An aspartate at the very end of the target chain marked one edge of the binding site, which also took in a hydrophobic helical patch and several strands and loops. The target was a GLPGLI family protein from Flavobacterium, and the binder was a three-helix minibinder of 91 residues.

Target sequence: MKKILYTLLLLFAINAFSQNTYIQYTAKIHDETGLYGDQDFLRQTLDNALASTMSFGLIINKEGAKFYNEEYNSPTLMGDEEMIRLSLLLFAQYSGDVYTLDKSVYEQHLQGNKSVYTKAPVLNNWVISKETKVINGRLCQKATTDYVVKNKLGVFNHPVTAWYCTVLNYSYGPIGYGNLPGLITELTVRNVTYNLAKIEESTAKDFDIKFLSTSKIQSQKDFDREIGD

Starting binder: GLSEKELKEIYSSYSSFVLREIYTLKKYAKDKGVIDKDVLKALQKEYDELREEKEDLLDKDGDLDDFVKVLEKIWKLAKKFFDAFKAYYKK

A model of the two together, with the target as the first chain:
């Protein structure tokens, strides 16, 4: 009786782990448009980033998805390695973990010993084209959108290109991009391309959503105002 | 290629990203009670001045080279924070 109970509990735990999906993306920085020119500072900073490939994880569970950097879980605050790390994060525009939960995207920002999260709705303005290509043996379809920057210089529409694969039935992707009828397997934002490297459709990796009840959550506008941006 | 205004926007966006990282470092130093208080005060003043300089360049549509120079100063400020942490923990 007790042995059967432990066996059933173990099988239940194994099944719970097998319900989660782990996806690994690699991000590469490109200088395809001469964005950085011959500026000595920017060229040197870019060369550090170009020599590296960043690894990111995407965990999908029953709550949604968590996107995170795999290489720097607990950054040191000391040494020259922090400036190299900052170079990589700058070009990736990665501030912290990104959660997609129930039609909202939450981005983590550290503030001392605490985290603050910005909340925005998932993207709903993709333009899906008929263009297709094969990525890692899967037929994928192209979608485009823009991210818009409005400042005193004007309005700037920066293109975003995604390739998503309908046979991978997950409406997620890198850095909070998603809400397409398939998993994003390639995403280009500015000069950064995220590529699907690995899928594990049964993983013990997981995440919780305790931050929804324990952390400050605010709009991007309120966050920018608070930090004086 | 990208236009001069597009480059200015991108470099200003980079400056904003690094300033957010510096803000985080400042809050961490204050919360943990690390880094000498006078050093932290000086670094905070520099942060405020560079934030203003970055915004002034946007307001006046300044020269592209100045956007790069401000970004470099902000980058060096981030390094000053990391060096200050290093100096504190070496004691």
């Amino acid at each position: 009786m007790k042995k059967i109970l432990y066996t059933l509990l173990l099988l239940f735990a194994i099944n719970a782990f097998s319900q989660n999906t782990y996806i690994q993306y690699t991000a590469k920085i490109h200088d395809e448009t001469g964005l950085y020119g011959d500026q000595d500072f920017l060229r040197q900073t870019l060369d550090n980033a170009l020599a590296s490939t960043m690894s990111f994880g995407l965990i999908i569970n029953k709550e949604g998805a968590k996107f995170y950097n795999e290489e720097y879980n607990s950054p040191t605050l000391m040494g020259d390695e922090e400036m190299i790390r900052l170079s990589l994060l700058l070009f990736a525009q990665y501030s912290g973990d990104v959660y997609t939960l129930d039609k909202s995207v939450y981005e983590q920002h550290l503030q001392g010993n605490k985290s603050v999260y910005t909340k925005a709705p998932v993207l709903n303005n993709w333009v899906i084209s008929k263009e297709t290509k094969v990525i890692n043996g899967r037929l994928c379809q192209k979608a485009t959108t823009d991210y818009v920057v409005k400042n005193k210089l004007g309005v700037f529409n920066h293109p975003v290109t995604a390739w998503y694969c309908t046979v991978l039935n997950y409406s997620y992707g890198p850095i909070g991009y998603g809400n397409l009828p398939g998993l994003i397997t390639e995403l280009t934002v500015r000069n950064v391309t995220y590529n699907l490297a690995k899928i594990e459709e049964s993983t013990a990796k997981d995440f919780d959503i305790k931050f929804l009840s324990t952390s400050k959550i605010q709009s991007q506008k309120d966050f920018d105002r608070e930090i004086g941006d | 290629g990208l236009s001069e205004k597009e480059l200015k926007e991108i470099y200003s966006s980079y400056s904003s990203f690094v300033l957010r990282e510096i803000y985080t470092l400042k809050k961490y130093a204050k919360d943990k009670g690390v880094i000498d208080k006078d050093v932290l005060k000086a670094l905070q003043k520099e942060y405020d001045e560079l934030r203003e300089e970055k915004e002034d360049l946007l307001d006046k549509d300044g020269d592209l080279d100045d956007f790069v120079k401000v970004l470099e100063k902000i980058w060096k400020l981030a390094k000053k924070f990391f060096d200050a942490f290093k100096a504190y923990y070496k004691k």

All structures and binding outcomes here were predicted by computer, not measured. Each candidate was made from the template, meaning the best design so far, and compared with it. Substitutions always refer to the binder.

The first candidate combined p.Ser13Met and p.Asp31Glu in helix 1. Ser13 had grazed target Gln93 and Arg190, and Asp31 the target loop around Gly112. Predicted binding was essentially unchanged. Met13 packed against Gln93 and Arg190, and Glu31 hydrogen-bonded to the target's Asn113 backbone, but closer contact brought no clear benefit.

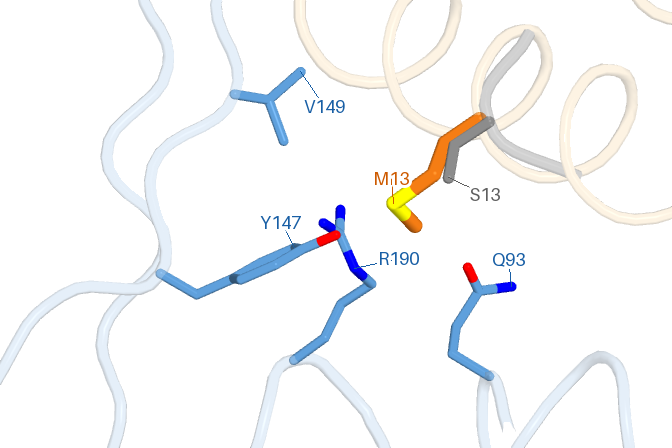
p.Ser13Met, with the old side chain gray, the new one orange, and target Gln93, Tyr147, Val149 and Arg190 blue. These views use one predicted model apiece and draw its polar contacts as dashes; a bond that most other predictions lack is treated as absent in the text.

Next came p.Tyr11Leu in helix 1 and p.Asp61Ser in a loop. Tyr11 had hydrogen-bonded to the target's Leu35 backbone and leaned on its Leu42, while Asp61 touched target Leu153. Predicted affinity held steady. Leu11 only brushed Leu42 and Ser61 had no stable partner, suggesting that the original contacts were dispensable.

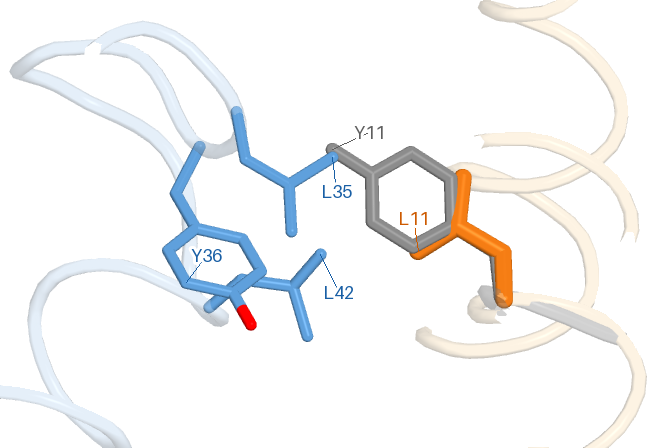
p.Tyr11Leu beside target Leu35, Tyr36 and Leu42.

The same tyrosine was replaced in p.Tyr11Ile, alongside p.Leu58Ile in helix 2, where leucine had rested on target Leu153. Again, predicted binding hardly moved. Ile11 lost the hydrogen bond, while Ile58 kept Leu153 and added target Lys152, so the leucine isomer seemed an adequate stand-in.

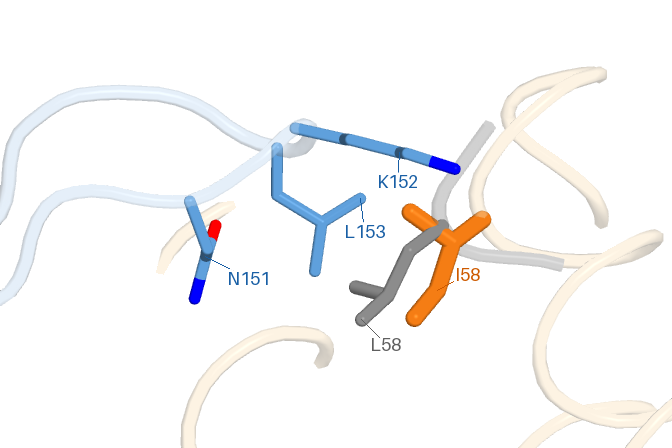
p.Leu58Ile beside target Asn151, Lys152 and Leu153.

The substitutions p.Glu6Ile and p.Lys86Leu lay in helices 1 and 3. Glu6 had touched target Phe156, and Lys86 had just reached target Met78. Predicted affinity stayed level. Ile6 retained Phe156 and Leu86 settled against Met78, so making these peripheral positions hydrophobic apparently offered little.

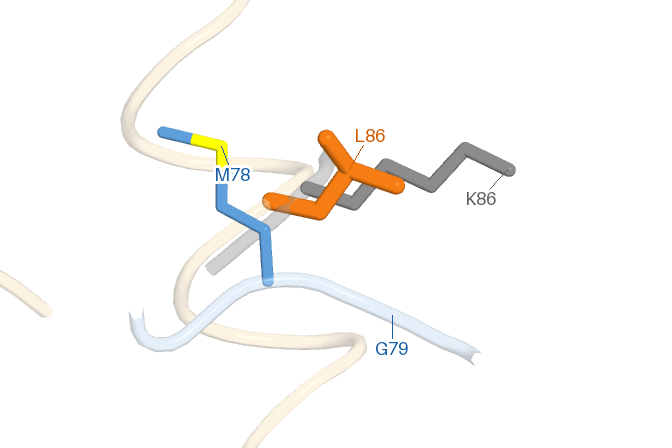
p.Lys86Leu near target Met78 and Gly79.

Another candidate paired p.Lys8Pro in helix 1 with p.Tyr47Lys in helix 2. Lys8 had lain against target Leu153, while Tyr47 skimmed target Ile227. Predicted affinity fell. Pro8 scarcely reached Leu153, Lys47 remained marginal, and binder Lys54 lost its salt bridge to the target's terminal Asp229. Proline lacks the amide hydrogen that helical bonding uses and may have distorted helix 1, although its effect was not isolated.

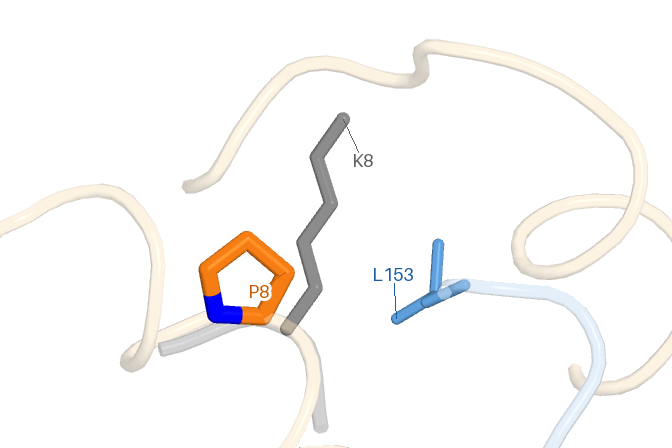
p.Lys8Pro next to target Leu153.

In helices 2 and 3, p.Arg51Phe accompanied p.Ala78Glu. Arg51 had hydrogen-bonded to the backbone of target Gly228, and Ala78 lightly touched target Met83 and Leu86. Predicted binding was reduced. Phe51 still met Gly228 but could not supply the bond, while Glu78 put a charge beside hydrophobic Leu86, which binder Glu21 no longer contacted. Either substitution could have been responsible.

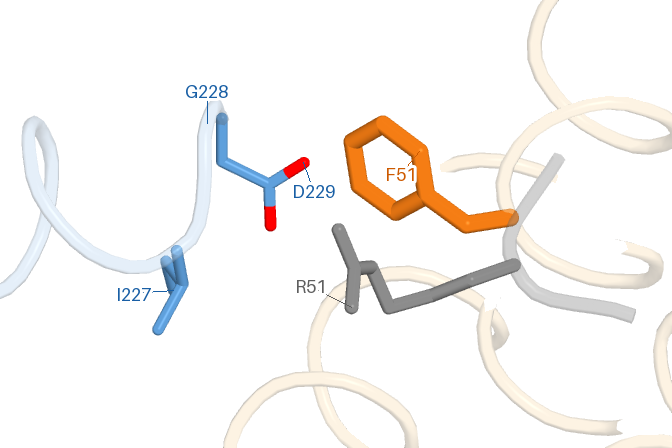
p.Arg51Phe beside target Ile227, Gly228 and Asp229.

The starting design was still the template for p.Arg20Lys and p.Lys32Asn, both in helix 1. Arg20 had touched target Ile227 and formed a salt bridge with Asp229, while Lys32 rested on target Asn113. Predicted affinity rose, and this candidate became the template. Lys20 kept Ile227 but lacked the bridge in this model, Asn32 hydrogen-bonded to Asn113, and binder Lys86 gained a bridge to target Asp80. Pairing amide side chains may have helped, but neither substitution was tested alone.

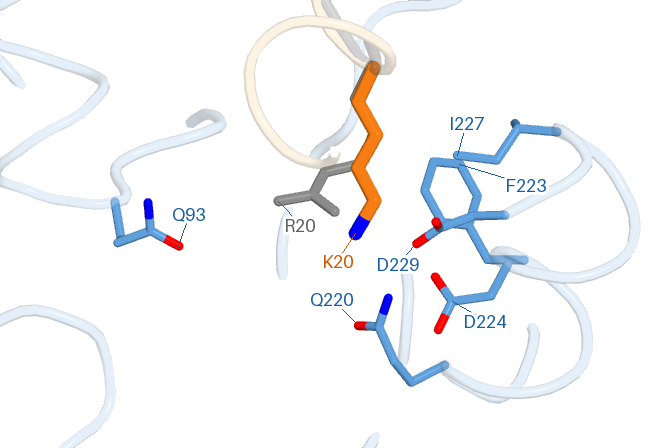
p.Arg20Lys among target Phe223, Asp224, Ile227 and Asp229.

Then p.Leu2Asn, near the amino terminus, was combined with p.Trp75Ser in helix 3. Leu2 had touched target Leu35, and Trp75 had spanned target Phe41, Thr45, Met83, Leu86 and Ser87. Predicted binding was reduced. Asn2 merely grazed target Thr33, and Ser75 reached only target Phe41 and Leu90. Serine probably could not fill the space left by the indole ring, though losing Leu2 may also have mattered.

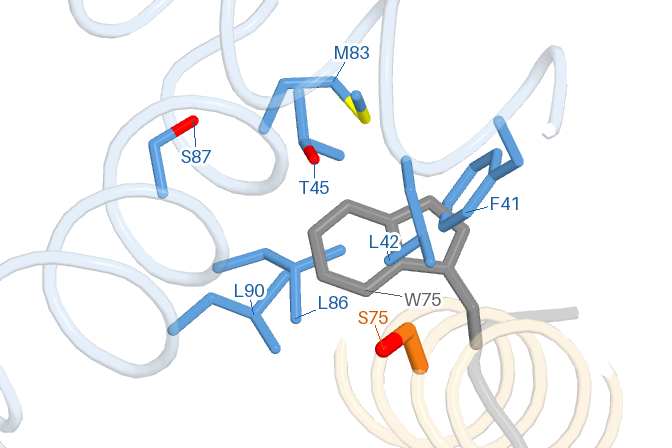
p.Trp75Ser facing target Phe41, Thr45, Met83, Leu86, Ser87 and Leu90.

The next candidate carried p.Thr24Ile in helix 1 and p.Asp61Ile. Thr24 had packed against target Leu110 and hydrogen-bonded to its backbone, while Asp61 touched target Leu153. Predicted affinity fell. Both isoleucines preserved the packing, but Ile24 could not make the hydrogen bond. Since position 61 had tolerated serine, the lost polar group at 24 was a plausible but unproven cause.

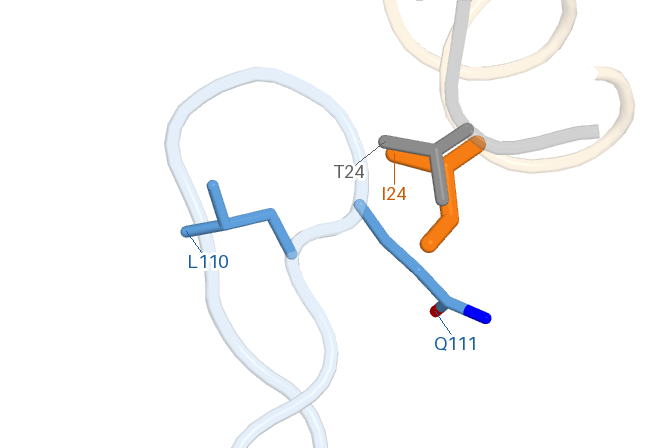
p.Thr24Ile beside target Leu110 and Gln111.

That threonine was also replaced in p.Thr24Asp, together with p.Leu71Phe in helix 3, where leucine had contacted target Phe41 and Leu42. Predicted binding improved, and both substitutions entered the template. Asp24 lay against target Leu110 and Gln111 and hydrogen-bonded to the Gly112 backbone. Phe71 kept the leucine's partners and extended to target Leu90. A carboxylate suits an exposed backbone amide, and a larger ring can cover more hydrophobic surface, so either or both may have contributed.

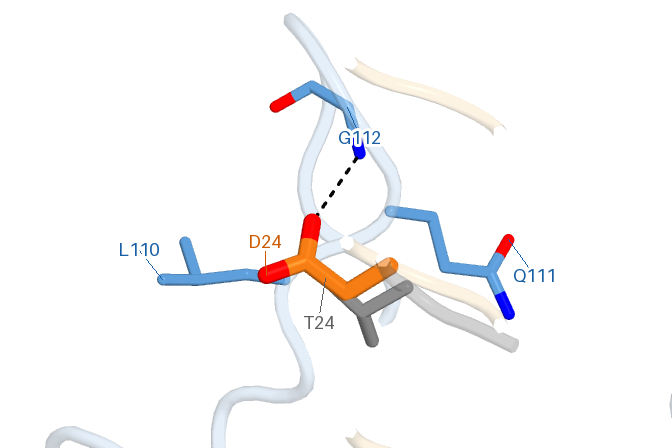
p.Thr24Asp beside target Leu110, Gln111 and Gly112.

On this template, p.Glu6Asp and p.Leu25Ile altered helix 1. Glu6 had rested on target Phe156, whereas Leu25 had no consistent partner. Predicted binding was about the same. The shorter Asp6 nearly lost Phe156 and Ile25 stayed out of contact, again suggesting that position 6 contributed little.

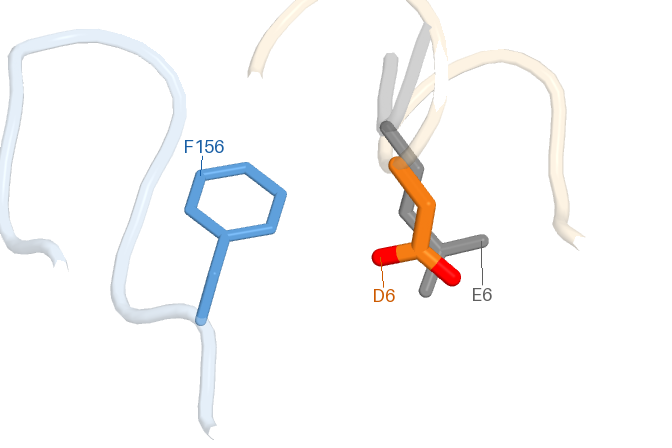
p.Glu6Asp near target Phe156.

Also in helix 1 were p.Glu9Tyr and p.Phe17Tyr. Glu9 had touched target Val149 and Phe156, hydrogen-bonded to His158 and formed a salt bridge with Arg190. Phe17 had nestled among target Leu89, Leu90, Gln93 and Tyr94. Predicted affinity fell. Tyr9 kept the packing without the polar bonds, while Tyr17 held only Leu89 of its former partners and reached target Ile227. Lost charge pairing and a displaced ring were both plausible causes.

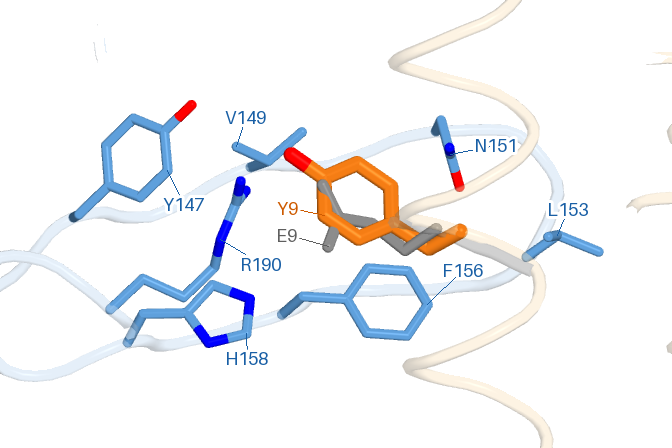
p.Glu9Tyr among target Val149, Phe156, His158 and Arg190.

The substitution p.Phe17Asn changed the same phenylalanine, while p.Tyr28Leu replaced a ring farther along the helix that had lain on target Gly112. Predicted binding was reduced. Asn17 made only glancing contact with target Leu89 and Leu90, whereas Leu28 kept Gly112 and added target Leu77. A small polar amide probably suited the hydrophobic pocket poorly, although position 17 was never changed alone.

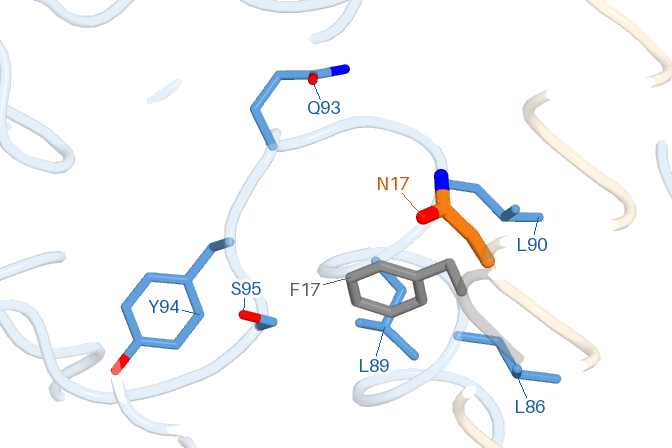
p.Phe17Asn facing target Leu89, Leu90, Gln93 and Tyr94.

Next, p.Lys5Tyr was paired with p.Tyr14Val in helix 1. Lys5 had touched target Leu153 and Phe156 and hydrogen-bonded to the Leu153 backbone, while Tyr14 contacted target Tyr36, Leu90 and Phe91. Predicted affinity showed no clear shift. Tyr5 reproduced the lysine's contacts, and Val14 kept only Leu90, suggesting that the ring at 14 was not essential.

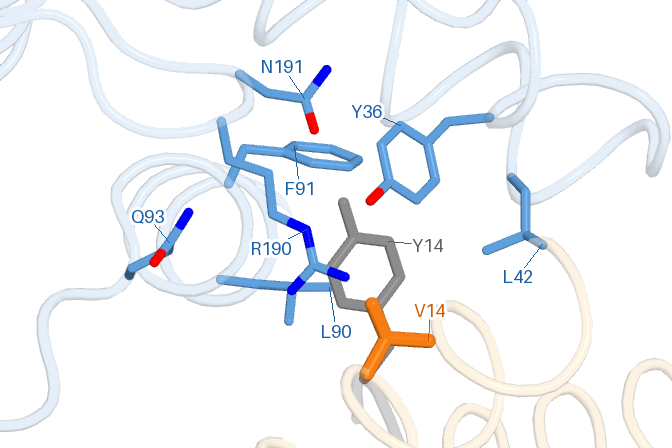
p.Tyr14Val near target Tyr36, Leu90 and Phe91.

That ring was also exchanged in p.Tyr14Leu, accompanied by p.Asp31Glu. In this template, Asp31 had hydrogen-bonded to the target's Asn113 backbone. Predicted binding was effectively unchanged. Leu14 touched target Tyr36 and Leu90, and Glu31 bonded to both the backbone and side chain of Asn113. The added bond may simply have replaced one with water.

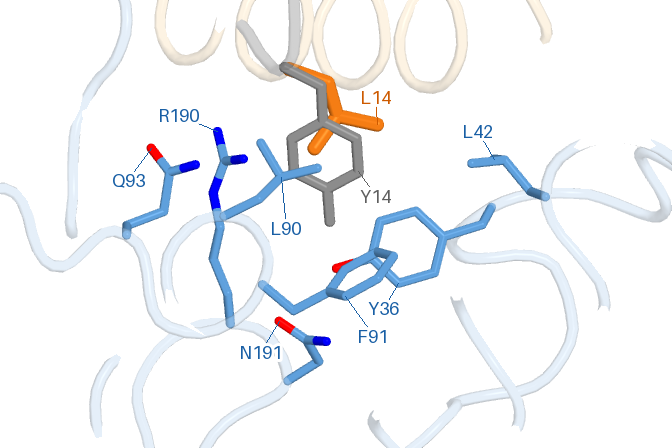
p.Tyr14Leu near target Tyr36, Leu90 and Phe91.

Another candidate joined p.Tyr14His to p.Asn32Ile, replacing the same tyrosine and the amide that had bonded to target Asn113. Predicted affinity remained similar. His14 hydrogen-bonded to target Tyr36 and touched Leu90 and Phe91, while Ile32 simply packed against Asn113. The Asn32 bond thus seemed dispensable, unless gains such as salt bridges from binder Lys86 to target Asp80 and Glu82 offset its loss.

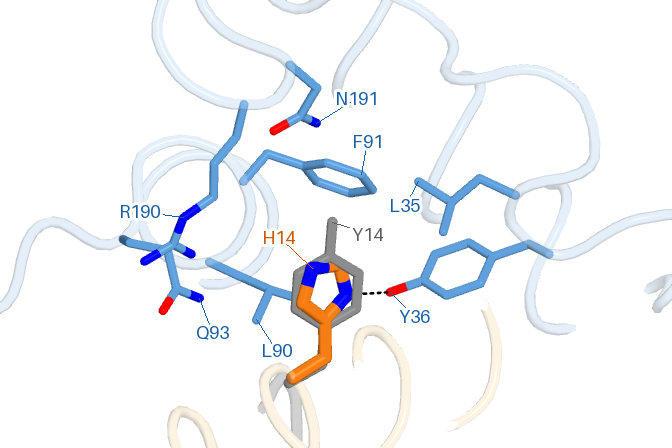
p.Tyr14His near target Tyr36, Leu90 and Phe91.

The helix 1 substitutions p.Tyr23Gln and p.Tyr28Trp followed. Tyr23 had contacted target Gln111 and Ile227, and Tyr28 target Gly112. There was little change in predicted binding. Gln23 only brushed Gln111, and Trp28 found no partner beyond Gly112, so ring size at these positions appeared to matter little.

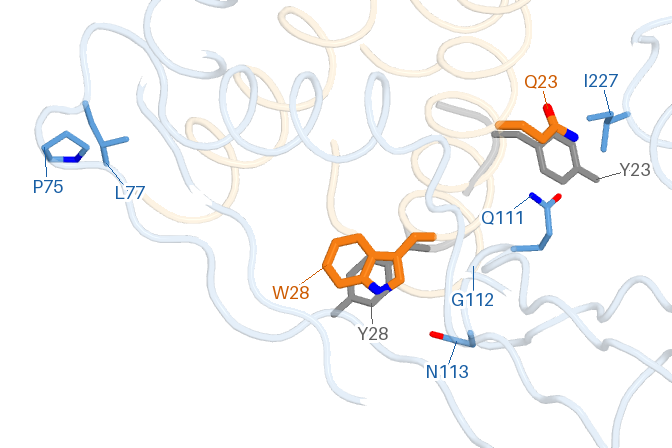
p.Tyr28Trp and p.Tyr23Gln with target Leu77, Gln111, Gly112 and Ile227.

A charge reversal in helix 1, p.Glu21Lys, came with p.Glu55Asp in helix 2. Glu21 had leaned on target Leu86, and Glu55 sat near the like charge of target Asp229. Predicted affinity stayed level. Lys21 still touched Leu86, probably through its aliphatic stem, and Asp55 left the potential repulsion in place.

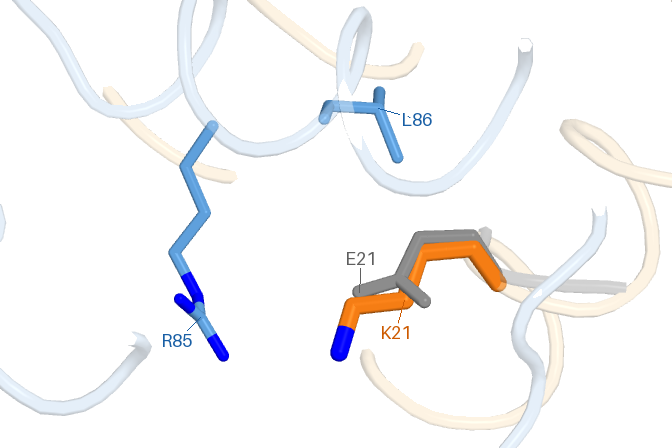
p.Glu21Lys beside target Arg85 and Leu86.

The best design overall carried p.Arg20Lys, p.Thr24Asp, p.Lys32Asn and p.Leu71Phe. Its predicted binding was greatly improved over the start, and its interface was modelled with confidence. In that model, binder Lys20 packed against target Phe223 and Ile227 and formed salt bridges with Asp224 and Asp229, a fuller set of contacts than when it was introduced.

Final binder: GLSEKELKEIYSSYSSFVLKEIYDLKKYAKDNGVIDKDVLKALQKEYDELREEKEDLLDKDGDLDDFVKVFEKIWKLAKKFFDAFKAYYKK

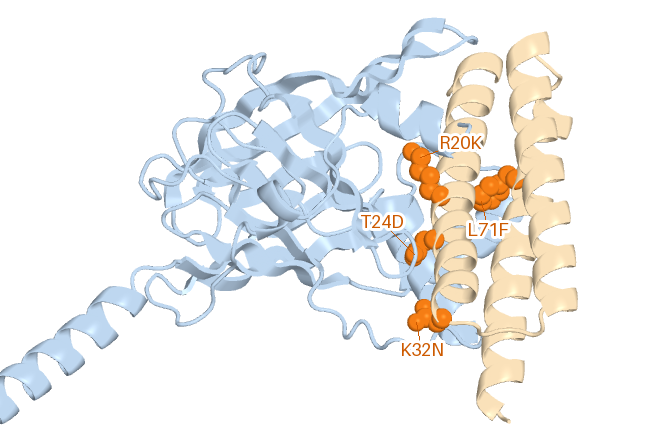
The final complex, with the target pale blue, the binder pale orange and the side chains that differ from the start as orange spheres.

For this target, the predictions favored large hydrophobic side chains on the helical patch: binder Phe17 against target Leu89, Leu90 and Tyr94, and binder Phe71 and Trp75 around target Phe41. Nearby, they favored polar partners, with binder Asp24 at the target's Gly112 backbone, binder Lys20 at its acidic end, and binder Glu9 at its His158 and Arg190. Because substitutions came in pairs, these individual roles remained inferences. Binder positions 6, 11, 14 and 31 tolerated the alternatives tried, and position 32 accepted isoleucine as well as asparagine.

The predictions disfavored candidates that shrank binder Trp75, made position 17 more polar, removed the charge at 9 or placed isoleucine at 24. They also argued for caution with proline inside helix 1, with losing the backbone hydrogen bond from position 51, and with a charge at 78 beside the hydrophobic patch.